A leucine between a proline and a glycine marks the binding site on GrlR, a negative regulator of type III secretion, here from Alphaproteobacteria. The binder is a 121-residue nanobody, numbered sequentially along its chain rather than by antibody convention. All structures and binding effects described here are predicted, not measured.

Target sequence, possibly one domain of the protein: MKSGLYRVHFQTPLGSGSGVVFASNGRLWGGDAGMYYVGTYSEEGNNLTADISIDRHTSNAGVTSVFGADQVTIKINGQVDGDNVKASGTSPQAPGITFSAVMSFISE

Starting nanobody: QVQLVETGGGSVQAGDSLTLSCAASERIPSDYVIGWYRQVPGKEREPVAALAWSSDYANYADSVEGRFTISRDNAKNTMYLRMSSLKPEDTAVYYCAAMKIGGFFLTPDYWGQGTQVTVSS

Folding the sequences together gives this model.
Amino acid sequence: MKSGLYRVHFQTPLGSGSGVVFASNGRLWGGDAGMYYVGTYSEEGNNLTADISIDRHTSNAGVTSVFGADQVTIKINGQVDGDNVKASGTSPQAPGITFSAVMSFISE
Amino acid sequence: QVQLVETGGGSVQAGDSLTLSCAASERIPSDYVIGWYRQVPGKEREPVAALAWSSDYANYADSVEGRFTISRDNAKNTMYLRMSSLKPEDTAVYYCAAMKIGGFFLTPDYWGQGTQVTVSS
């Protein structure tokens, strides 16, 4: 996958949301208005795997993740297709749930 | 403006059950998530349960999983928290909330005034 900034749109059982991710050299950093994301990724061919930690970046009353926990870990499996990535994810904080995500390249 | 009013709090013994109600003053938009939070004095409000207003999907804090059930009656604009097998550590002020989903997070737009639940050993 190209190193750079990506738009992320994800769908969860509670609803959909968006954020941004910068991916480079097997590491990623990102966030949205309530959460930051940090993690690592690996590629084999067009197959992408990632391990991501998500936590609050701002102490606002009542803000929590879509899984109901303040800290969330996520495993991602996806397919890289040019400037786009289609992925699904799971989390120990939401057992039995698979969410979807799509990433689109914005900029280097 | 949606106003939320909690009822059903009170004092009970460990092991008892209690059901909280949260009435909304007008229809909650279908893309909102409804939920319950609780607060012990000196601590932040913490999430207890959340339910998508338009579906049956709910999540729960680990500490209440298997004991609490969130539900709603859309015709009455009312949500519920059924609490069973209550423990002294469930003692708190309970707040209902109507929330937006943003990024990978929920943020409350509307809060109730709270109802006290006290569980004695």
């Amino acid at each position: 996958m190209k190193s750079g900034l990506y738009r992320v749109h994800f769908q969860t059982p509670l609803g959909s949301g968006s954020g941004v991710v910068f991916a480079s050299n097997g590491r990623l950093w990102g966030g949205d208005a309530g959460m930051y994301y940090v993690g690592t990724y690996s590629e084999e061919g067009n197959n992408l795997t990632a391990d991501i930690s998500i936590d609050r970046h701002t102490s606002n009353a009542g803000v929590t993740s879509v899984f109901g926990a303040d800290q969330v870990t996520i495993k991602i499996n996806g397919q890289v297709d040019g400037d786009n990535v289609k992925a699904s994810g799971t989390s120990p904080q939401a057992p039995g749930i698979t969410f979807s995500a799509v990433m689109s390249f914005i900029s280097e | 403006q949606v106003q939320l009013v909690e009822t059903g709090g009170g004092s009970v013994q460990a092991g008892d059950s209690l059901t909280l109600s949260c009435a909304a003053s007008e229809r909650i938009p279908s893309d909102y998530v409804i939920g319950w939070y609780r607060q012990v004095p000196g601590k932040e409000r913490e999430p207890v349960a959340a339910l998508a207003w338009s579906s049956d999907y709910a999540n729960y804090a680990d500490s209440v999983e298997g004991r609490f059930t969130i539900s709603r009656d859309n015709a009455k604009n009312t949500m519920y928290l059924r609490m069973s097998s209550l423990k002294p550590e469930d003692t708190a002020v309970y707040y209902c909330a109507a929330m937006k989903i943003g990024g990978f997070f929920l943020t409350p737009d509307y809060w109730g005034q709270g109802t006290q639940v006290t569980v004695s050993s």

That leucine is the target's Leu14, and all three of the nanobody's complementarity-determining regions (CDRs) initially touch it. CDR3 also runs along the target's Gly62 to Val66 and rests Phe104 against target Phe10, Ile54 and Phe67. Mutations always refer to the binder. Each design is compared with the baseline, the best design so far.

## Design 1: positions 33 and 108

The pair p.Val33Asn and p.Pro108Tyr is predicted to be severely damaging, and yields no reliable complex. In the baseline, Val33 of CDR1 lies against target Leu14, and Pro108 of CDR3 against target Gly62. A polar amide may suit the leucine poorly, or tyrosine may be too bulky for proline's place.

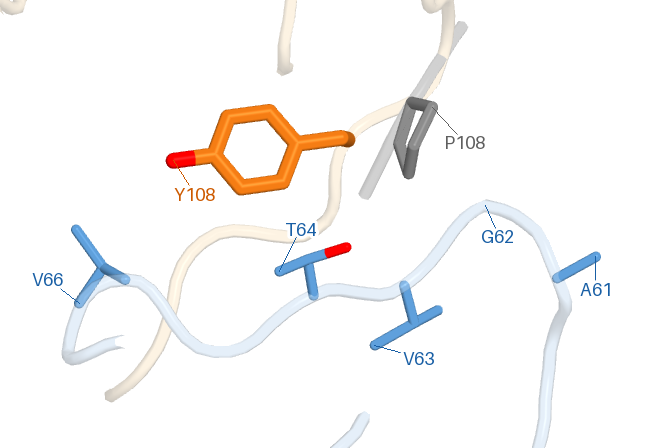
The p.Pro108Tyr mutation near target Gly62 and Val63, with the old side chain gray, the new one orange and target residues blue. Dashes in these pictures mark polar contacts in a single prediction; the text follows the consensus of the predictions, so the two can differ.

## Design 2: positions 33 and 55

With p.Val33Ile and p.Ser55Tyr, predicted affinity is much lower and the binding mode is uncertain. Both enlarge side chains: Val33 meets target Leu14, while Ser55 of CDR2 grazes target Pro13. Either could cause crowding.

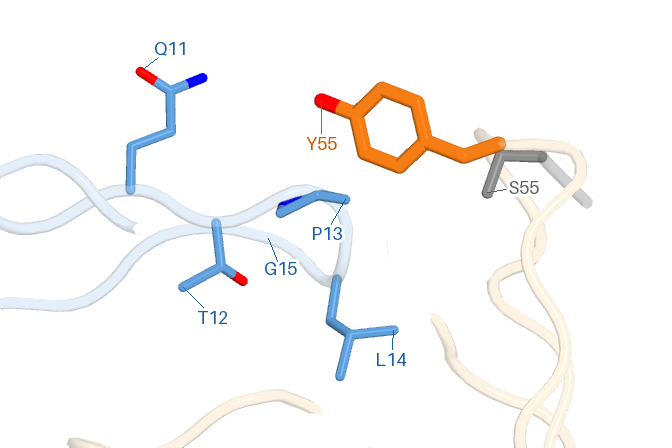
The p.Ser55Tyr mutation near target Pro13 and Leu14.

## Design 3: positions 103 and 104

The calculation strongly disfavors p.Gly103Pro with p.Phe104Tyr, finding no convincing placement. Gly103 skims target Gly17, Ser18 and Asp32, while Phe104 occupies the hydrophobic pocket around target Phe10. Proline restricts the backbone and tyrosine brings a hydroxyl into nonpolar surroundings, so both are plausible liabilities.

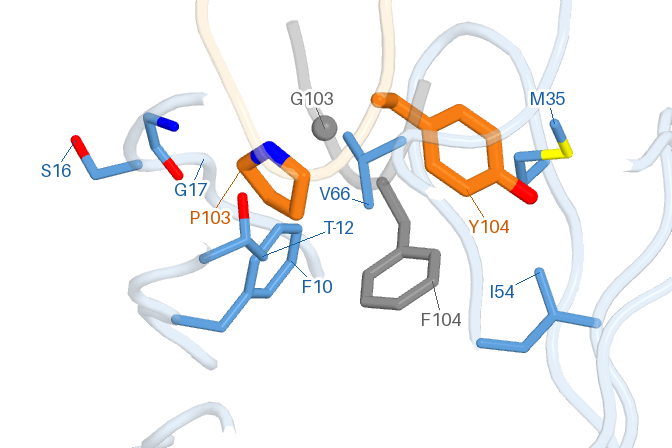
The p.Gly103Pro and p.Phe104Tyr mutations, laid onto the baseline pose, near target Phe10, Gly17 and Ile54.

## Design 4: positions 52 and 57

In CDR2, p.Ala52Trp and p.Tyr57Glu are predicted to be very damaging, leaving the complex poorly defined. Ala52 touches target Leu14, and Tyr57 covers target Pro13, Leu14 and Ile97. Tryptophan may not fit, and a carboxylate is a poor partner for hydrocarbon.

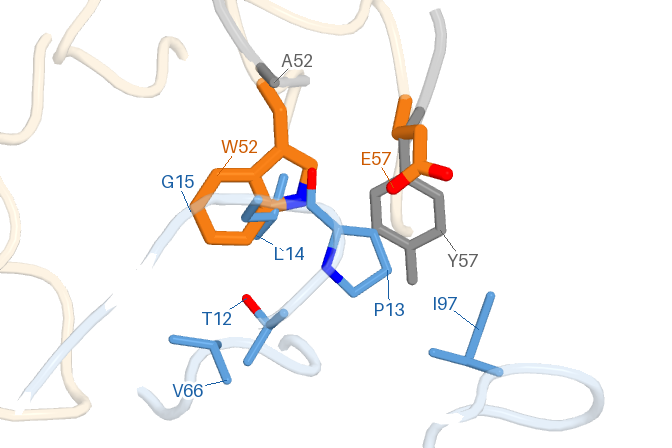
The p.Ala52Trp and p.Tyr57Glu mutations, laid onto the baseline pose, near target Pro13, Leu14 and Ile97.

## Design 5: positions 101 and 102

In CDR3, p.Ile101Met and p.Gly102Leu are predicted to be advantageous. Ile101 contacts target Leu14 and Gly15, whereas the longer, flexible methionine reaches Thr12, Gly15, Ser16 and Val66. Gly102 only brushes the target strand, but Leu102 forms a backbone hydrogen bond with its Ser18. These gains apparently outweigh binder Leu106 losing touch with target Leu14. Both mutations enter the baseline.

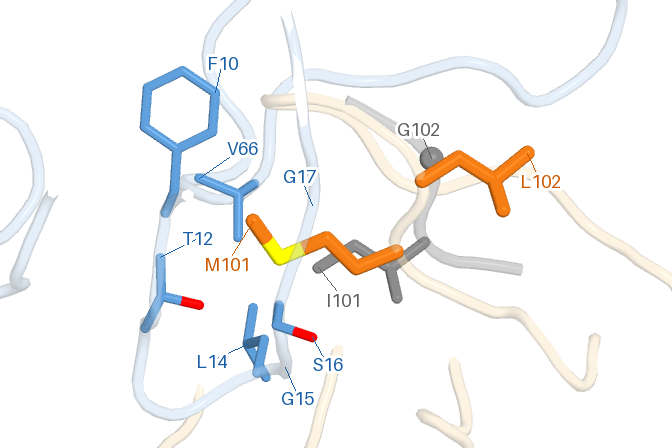
The p.Ile101Met and p.Gly102Leu mutations near target Thr12, Gly15, Ser16 and Val66.

## Design 6: positions 102 and 109

Adding p.Leu102Arg and p.Asp109Leu gives higher predicted affinity, and both are kept. Arg102 retains the backbone bond to target Ser18, neither residue at 109 makes lasting contact, and binder Leu106 regains target Leu14. The mutated residues' own contacts do not explain the gain.

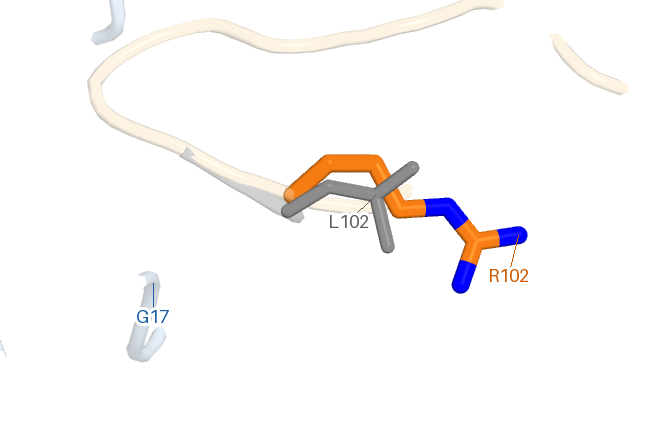
The p.Leu102Arg mutation near target Gly17.

## Design 7: positions 103 and 105

Together, p.Gly103Ser and p.Phe105Pro are heavily disfavored by the calculation, with no dependable pose. Phe105 spreads over target Asp32 to Met35 and Val63, a surface proline could hardly cover. Serine may also crowd the spot where Gly103 passes target Gly17.

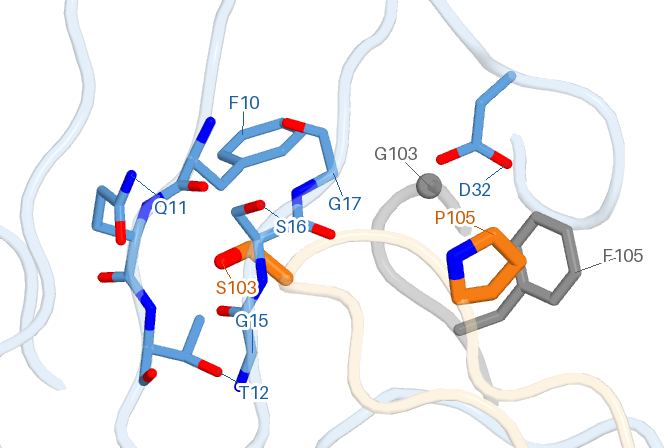
The p.Gly103Ser and p.Phe105Pro mutations, laid onto the baseline pose, near target Gly17 and Asp32.

## Design 8: positions 104, 105, 107 and 108

The set p.Phe104Leu, p.Phe105Tyr, p.Thr107Glu and p.Pro108Val is favored by the calculation and joins the baseline. Leu104 keeps target Phe10, Val66 and Phe67, trades Ile54 and Phe99 for the target's Tyr37, and preserves hydrogen bonds from its backbone to Asp32 and Val66. Tyr105 covers the old patch except Met35, and residue 107 remains peripheral.

Val108, which has the amide hydrogen that proline lacks, adds a backbone bond to target Gly62. Meanwhile, the binder's framework Tyr37 and Trp111 leave Gly62, the tyrosine now meeting target Thr64. The new bond may help, but no mutation can be credited alone.

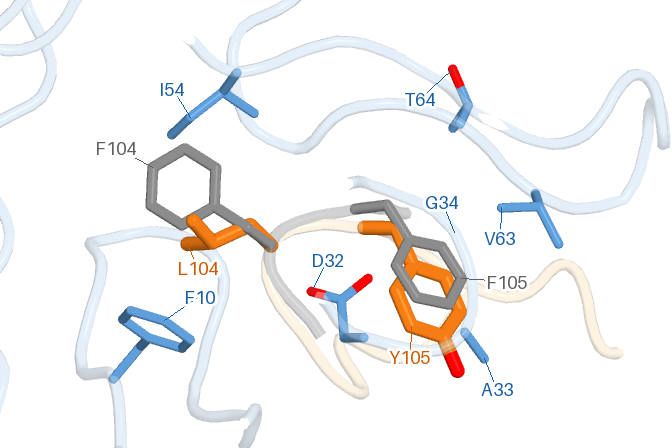
The p.Phe104Leu and p.Phe105Tyr mutations near target Phe10, Asp32, Ala33 and Val63.

## Design 9: positions 102 and 107

Predicted affinity is lower with p.Arg102Gly and p.Glu107Asp, so the baseline stands. The backbone bond to target Ser18 survives and Asp107 stays marginal, but binder Met101 loses the contact it makes with target Leu14 in the baseline. Glycine may loosen the loop.

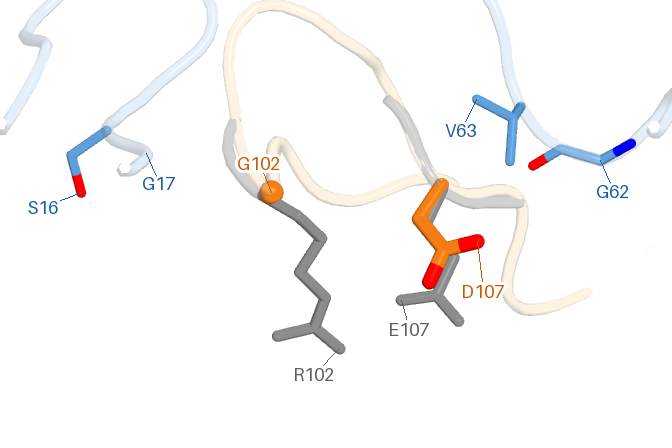
The p.Arg102Gly and p.Glu107Asp mutations near target Gly17, Gly62 and Val63.

## Design 10: positions 56 and 57

The mutations p.Asp56Gly and p.Tyr57Phe are predicted to be tolerated, without displacing the baseline. Position 56 has no persistent contact either way. Phe57 keeps target Pro13, Leu14 and Ile97 but loses Gly96, and binder Asn59 gives up its hydrogen bond to the target's Val66 backbone. The ring seems to matter more than its hydroxyl.

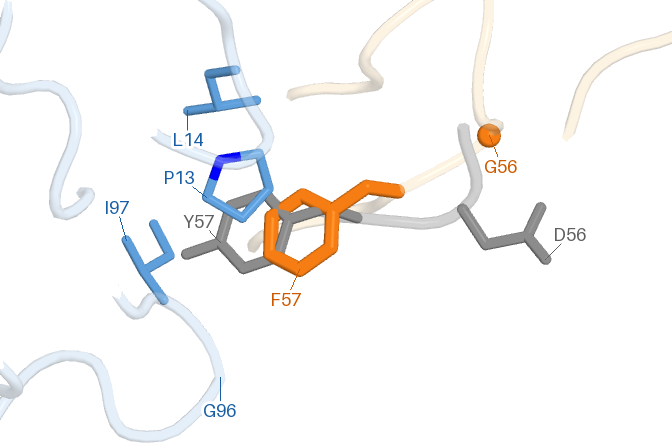
The p.Asp56Gly and p.Tyr57Phe mutations near target Pro13, Leu14, Gly96 and Ile97.

## Design 11: positions 53 and 57

Pairing p.Trp53Leu with p.Tyr57Phe leaves predicted affinity about the same, and neither is retained. Residue 53 makes no stable contact, and Phe57 keeps all of tyrosine's partners. Binder Ser55 gains a hydrogen bond to the target's Pro13 backbone, while Asn59 again loses its own.

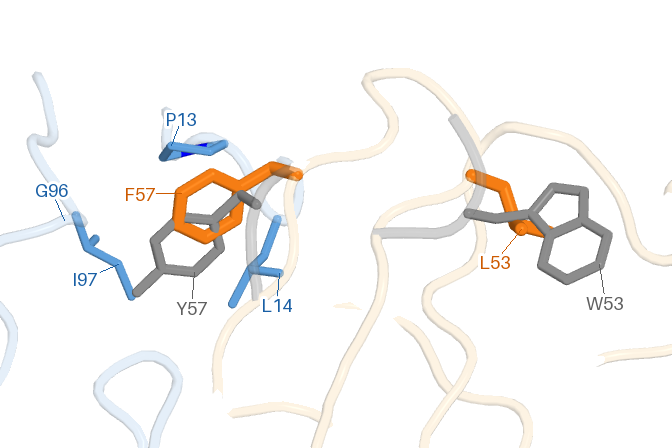
The p.Trp53Leu and p.Tyr57Phe mutations near target Pro13, Leu14 and Ile97.

## Design 12: positions 59, 101, 105 and 106

Combining p.Asn59Ser, p.Met101Gln, p.Tyr105Lys and p.Leu106Phe is predicted to be highly damaging, and the nanobody docks differently. Ser59 now meets target Leu14, and Gln101 moves to Pro13 and Thr98. Lys105 abandons the Asp32 patch, and Phe106 shifts to Pro13 and Leu14 without the backbone bond to Thr64. The original CDR3 fit evidently depends on some of the replaced side chains.

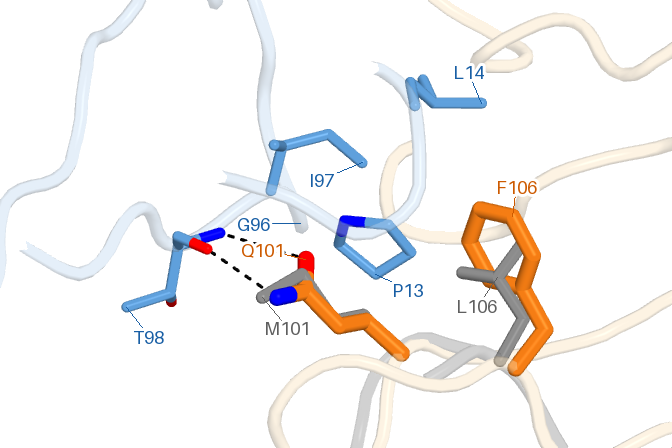
The p.Met101Gln and p.Leu106Phe mutations near target Pro13, Leu14 and Thr98, with the old binder laid onto the new pose.

## Design 13: positions 57 and 104

For p.Tyr57Leu with p.Leu104Ile, predicted affinity is far lower. Leu57 holds only target Pro13, and binder Leu106 also loses target Leu14. Ile104 adds target Met35 and Ile54, binder Asn59 reaches target Ile97, and binder Glu44 forms a salt bridge with target Arg56, yet these do not compensate. Thinner cover over Leu14, or branching close to the backbone at 104, may be responsible.

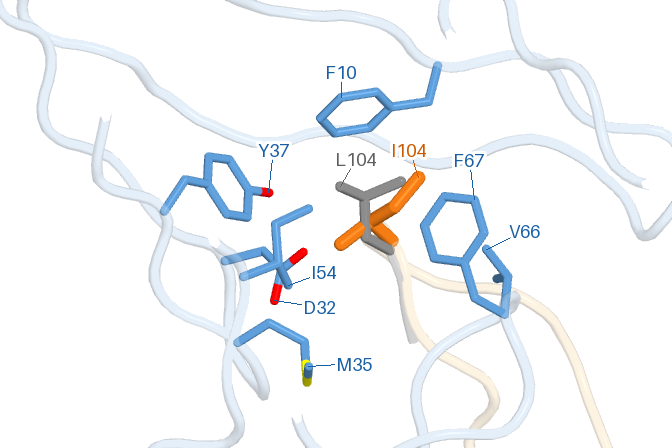
The p.Leu104Ile mutation near target Phe10, Met35, Ile54 and Val66.

## Design 14: positions 52, 57, 59 and 106

The calculation sharply disfavors p.Ala52Ser, p.Tyr57Arg, p.Asn59Arg and p.Leu106Lys together, and settles on no trustworthy complex. Positive charges replace residues that meet target Pro13, Leu14, Val66 and Ile97. This largely nonpolar surface probably offers little compensation for stripping them of water.

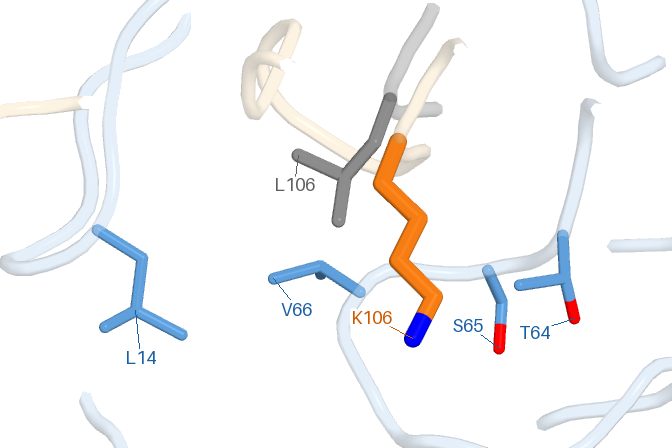
The p.Leu106Lys mutation near target Leu14, Thr64 and Val66.

## Design 15: positions 52 and 104

A design carrying p.Ala52Leu and p.Leu104Thr has much lower predicted affinity. Leu52 presses more fully on target Leu14. Thr104 adds a hydrogen bond to target Asp32 but stops packing against Val66 and Phe67, suggesting an underfilled pocket. Binder Asn59 and Arg102 also lose their hydrogen bonds, and Leu106 leaves target Leu14.

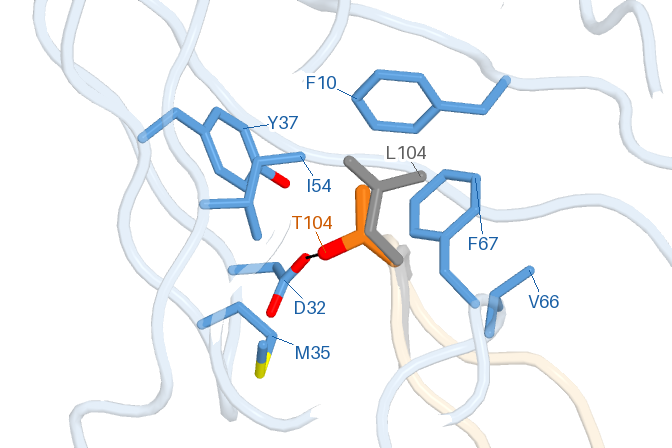
The p.Leu104Thr mutation near target Phe10, Asp32, Val66 and Phe67.

## Design 16: positions 101 and 108

The pair p.Met101Gln and p.Val108Arg is strongly disfavored by the calculation. Gln101 gains hydrogen bonds to target Thr12 and the Gly15 backbone but loses Leu14, while Arg108 keeps valine's contacts with Gly62. The contacts hardly explain so large a drop, though burying a polar amide may be costly.

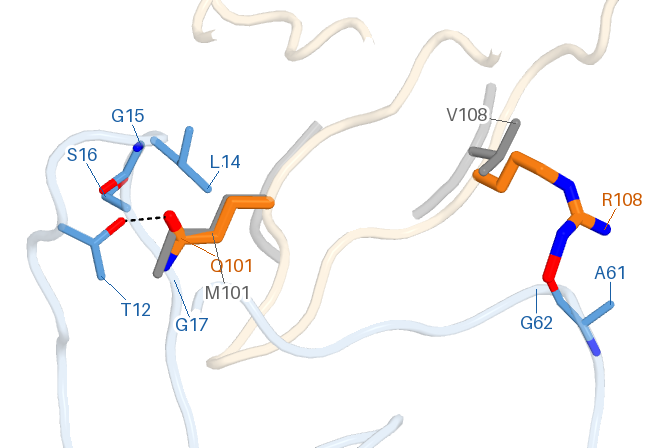
The p.Met101Gln and p.Val108Arg mutations near target Thr12, Leu14, Gly15 and Gly62.

## Design 17: positions 33, 102, 103 and 108

Jointly, p.Val33Ile, p.Arg102Thr, p.Gly103Asn and p.Val108Ile are predicted to be severely damaging, with no credible binding mode. The original residues meet target Leu14, Ser18, Gly17 and Gly62, respectively. Every design replacing Val33 or Gly103 has lost a defined pose, suggesting tight constraints there, although other mutations were always present.

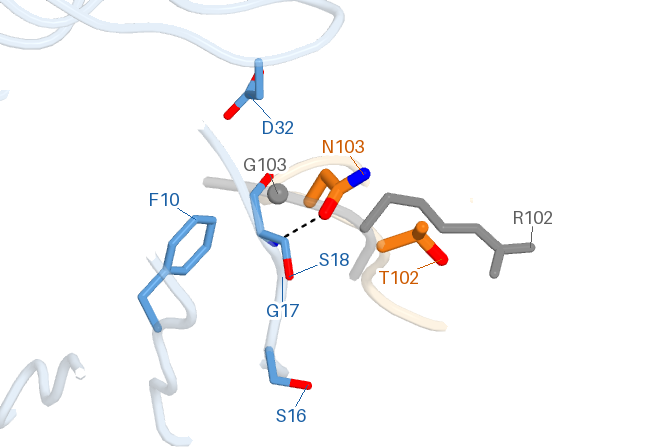
The p.Arg102Thr and p.Gly103Asn mutations near target Gly17, Ser18 and Asp32.

## Design 18: positions 31 and 102

With p.Asp31Ile and p.Arg102Gly, predicted affinity is far lower. Asp31 of CDR1 grazes target Leu14, whereas Ile31 makes no lasting contact, and Gly102 keeps the bond to target Ser18. These small changes leave the loss unexplained, though Gly102 also features in the disfavored Design 9.

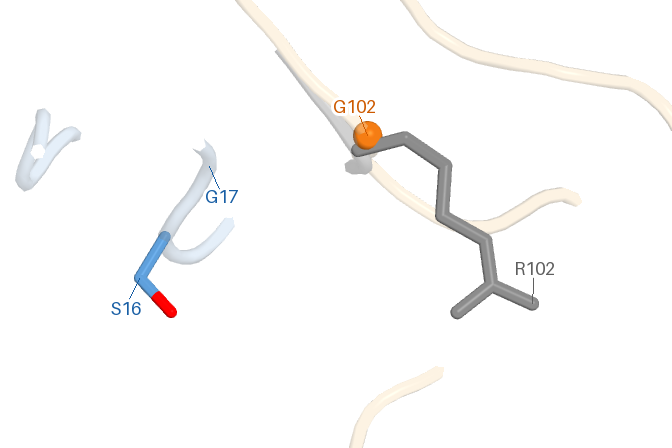
The p.Arg102Gly mutation near target Ser16 and Gly17.

## The resulting nanobody

Design 8 is the best overall, with a confidently modelled interface and much higher predicted affinity than the start. It carries p.Ile101Met, p.Gly102Arg, p.Phe104Leu, p.Phe105Tyr, p.Thr107Glu, p.Pro108Val and p.Asp109Leu, all in CDR3.

Final sequence: QVQLVETGGGSVQAGDSLTLSCAASERIPSDYVIGWYRQVPGKEREPVAALAWSSDYANYADSVEGRFTISRDNAKNTMYLRMSSLKPEDTAVYYCAAMKMRGLYLEVLYWGQGTQVTVSS

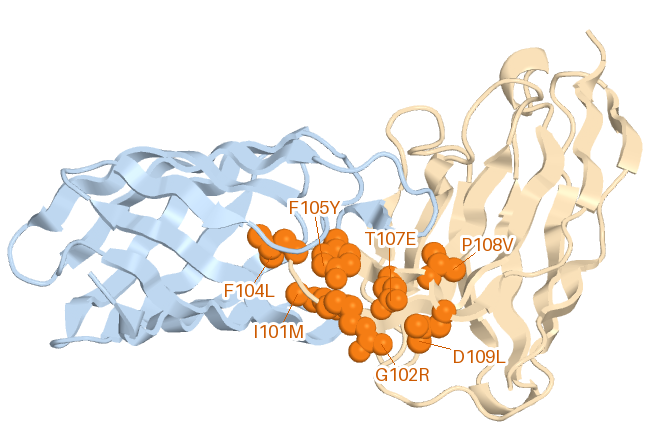
The final complex, with the target pale blue, the binder pale orange and side chains that differ from the start as orange spheres.

The predictions favor a CDR3 whose backbone hydrogen-bonds to the target: binder position 102 to Ser18, 104 to Asp32 and Val66, 106 to Thr64, and 108 to Gly62. The preferred binder has leucine at 104 in the target's Phe10 pocket, an aromatic ring at 105 over target Asp32 to Gly34, and arginine rather than glycine at 102. Around target Leu14 it places nonpolar surface: Val33, Met101, Leu106, and tyrosine or phenylalanine at 57.

The calculations argue against replacing binder Gly103 or Val33, enlarging Ala52, putting isoleucine or threonine at 104, or bringing polar or charged groups to 57, 101 and 106 in place of their nonpolar surfaces. Because mutations always came in combination, these preferences remain inferences. Extra hydrogen bonds or a salt bridge do not rescue predicted affinity in the designs that lose packing around target Leu14.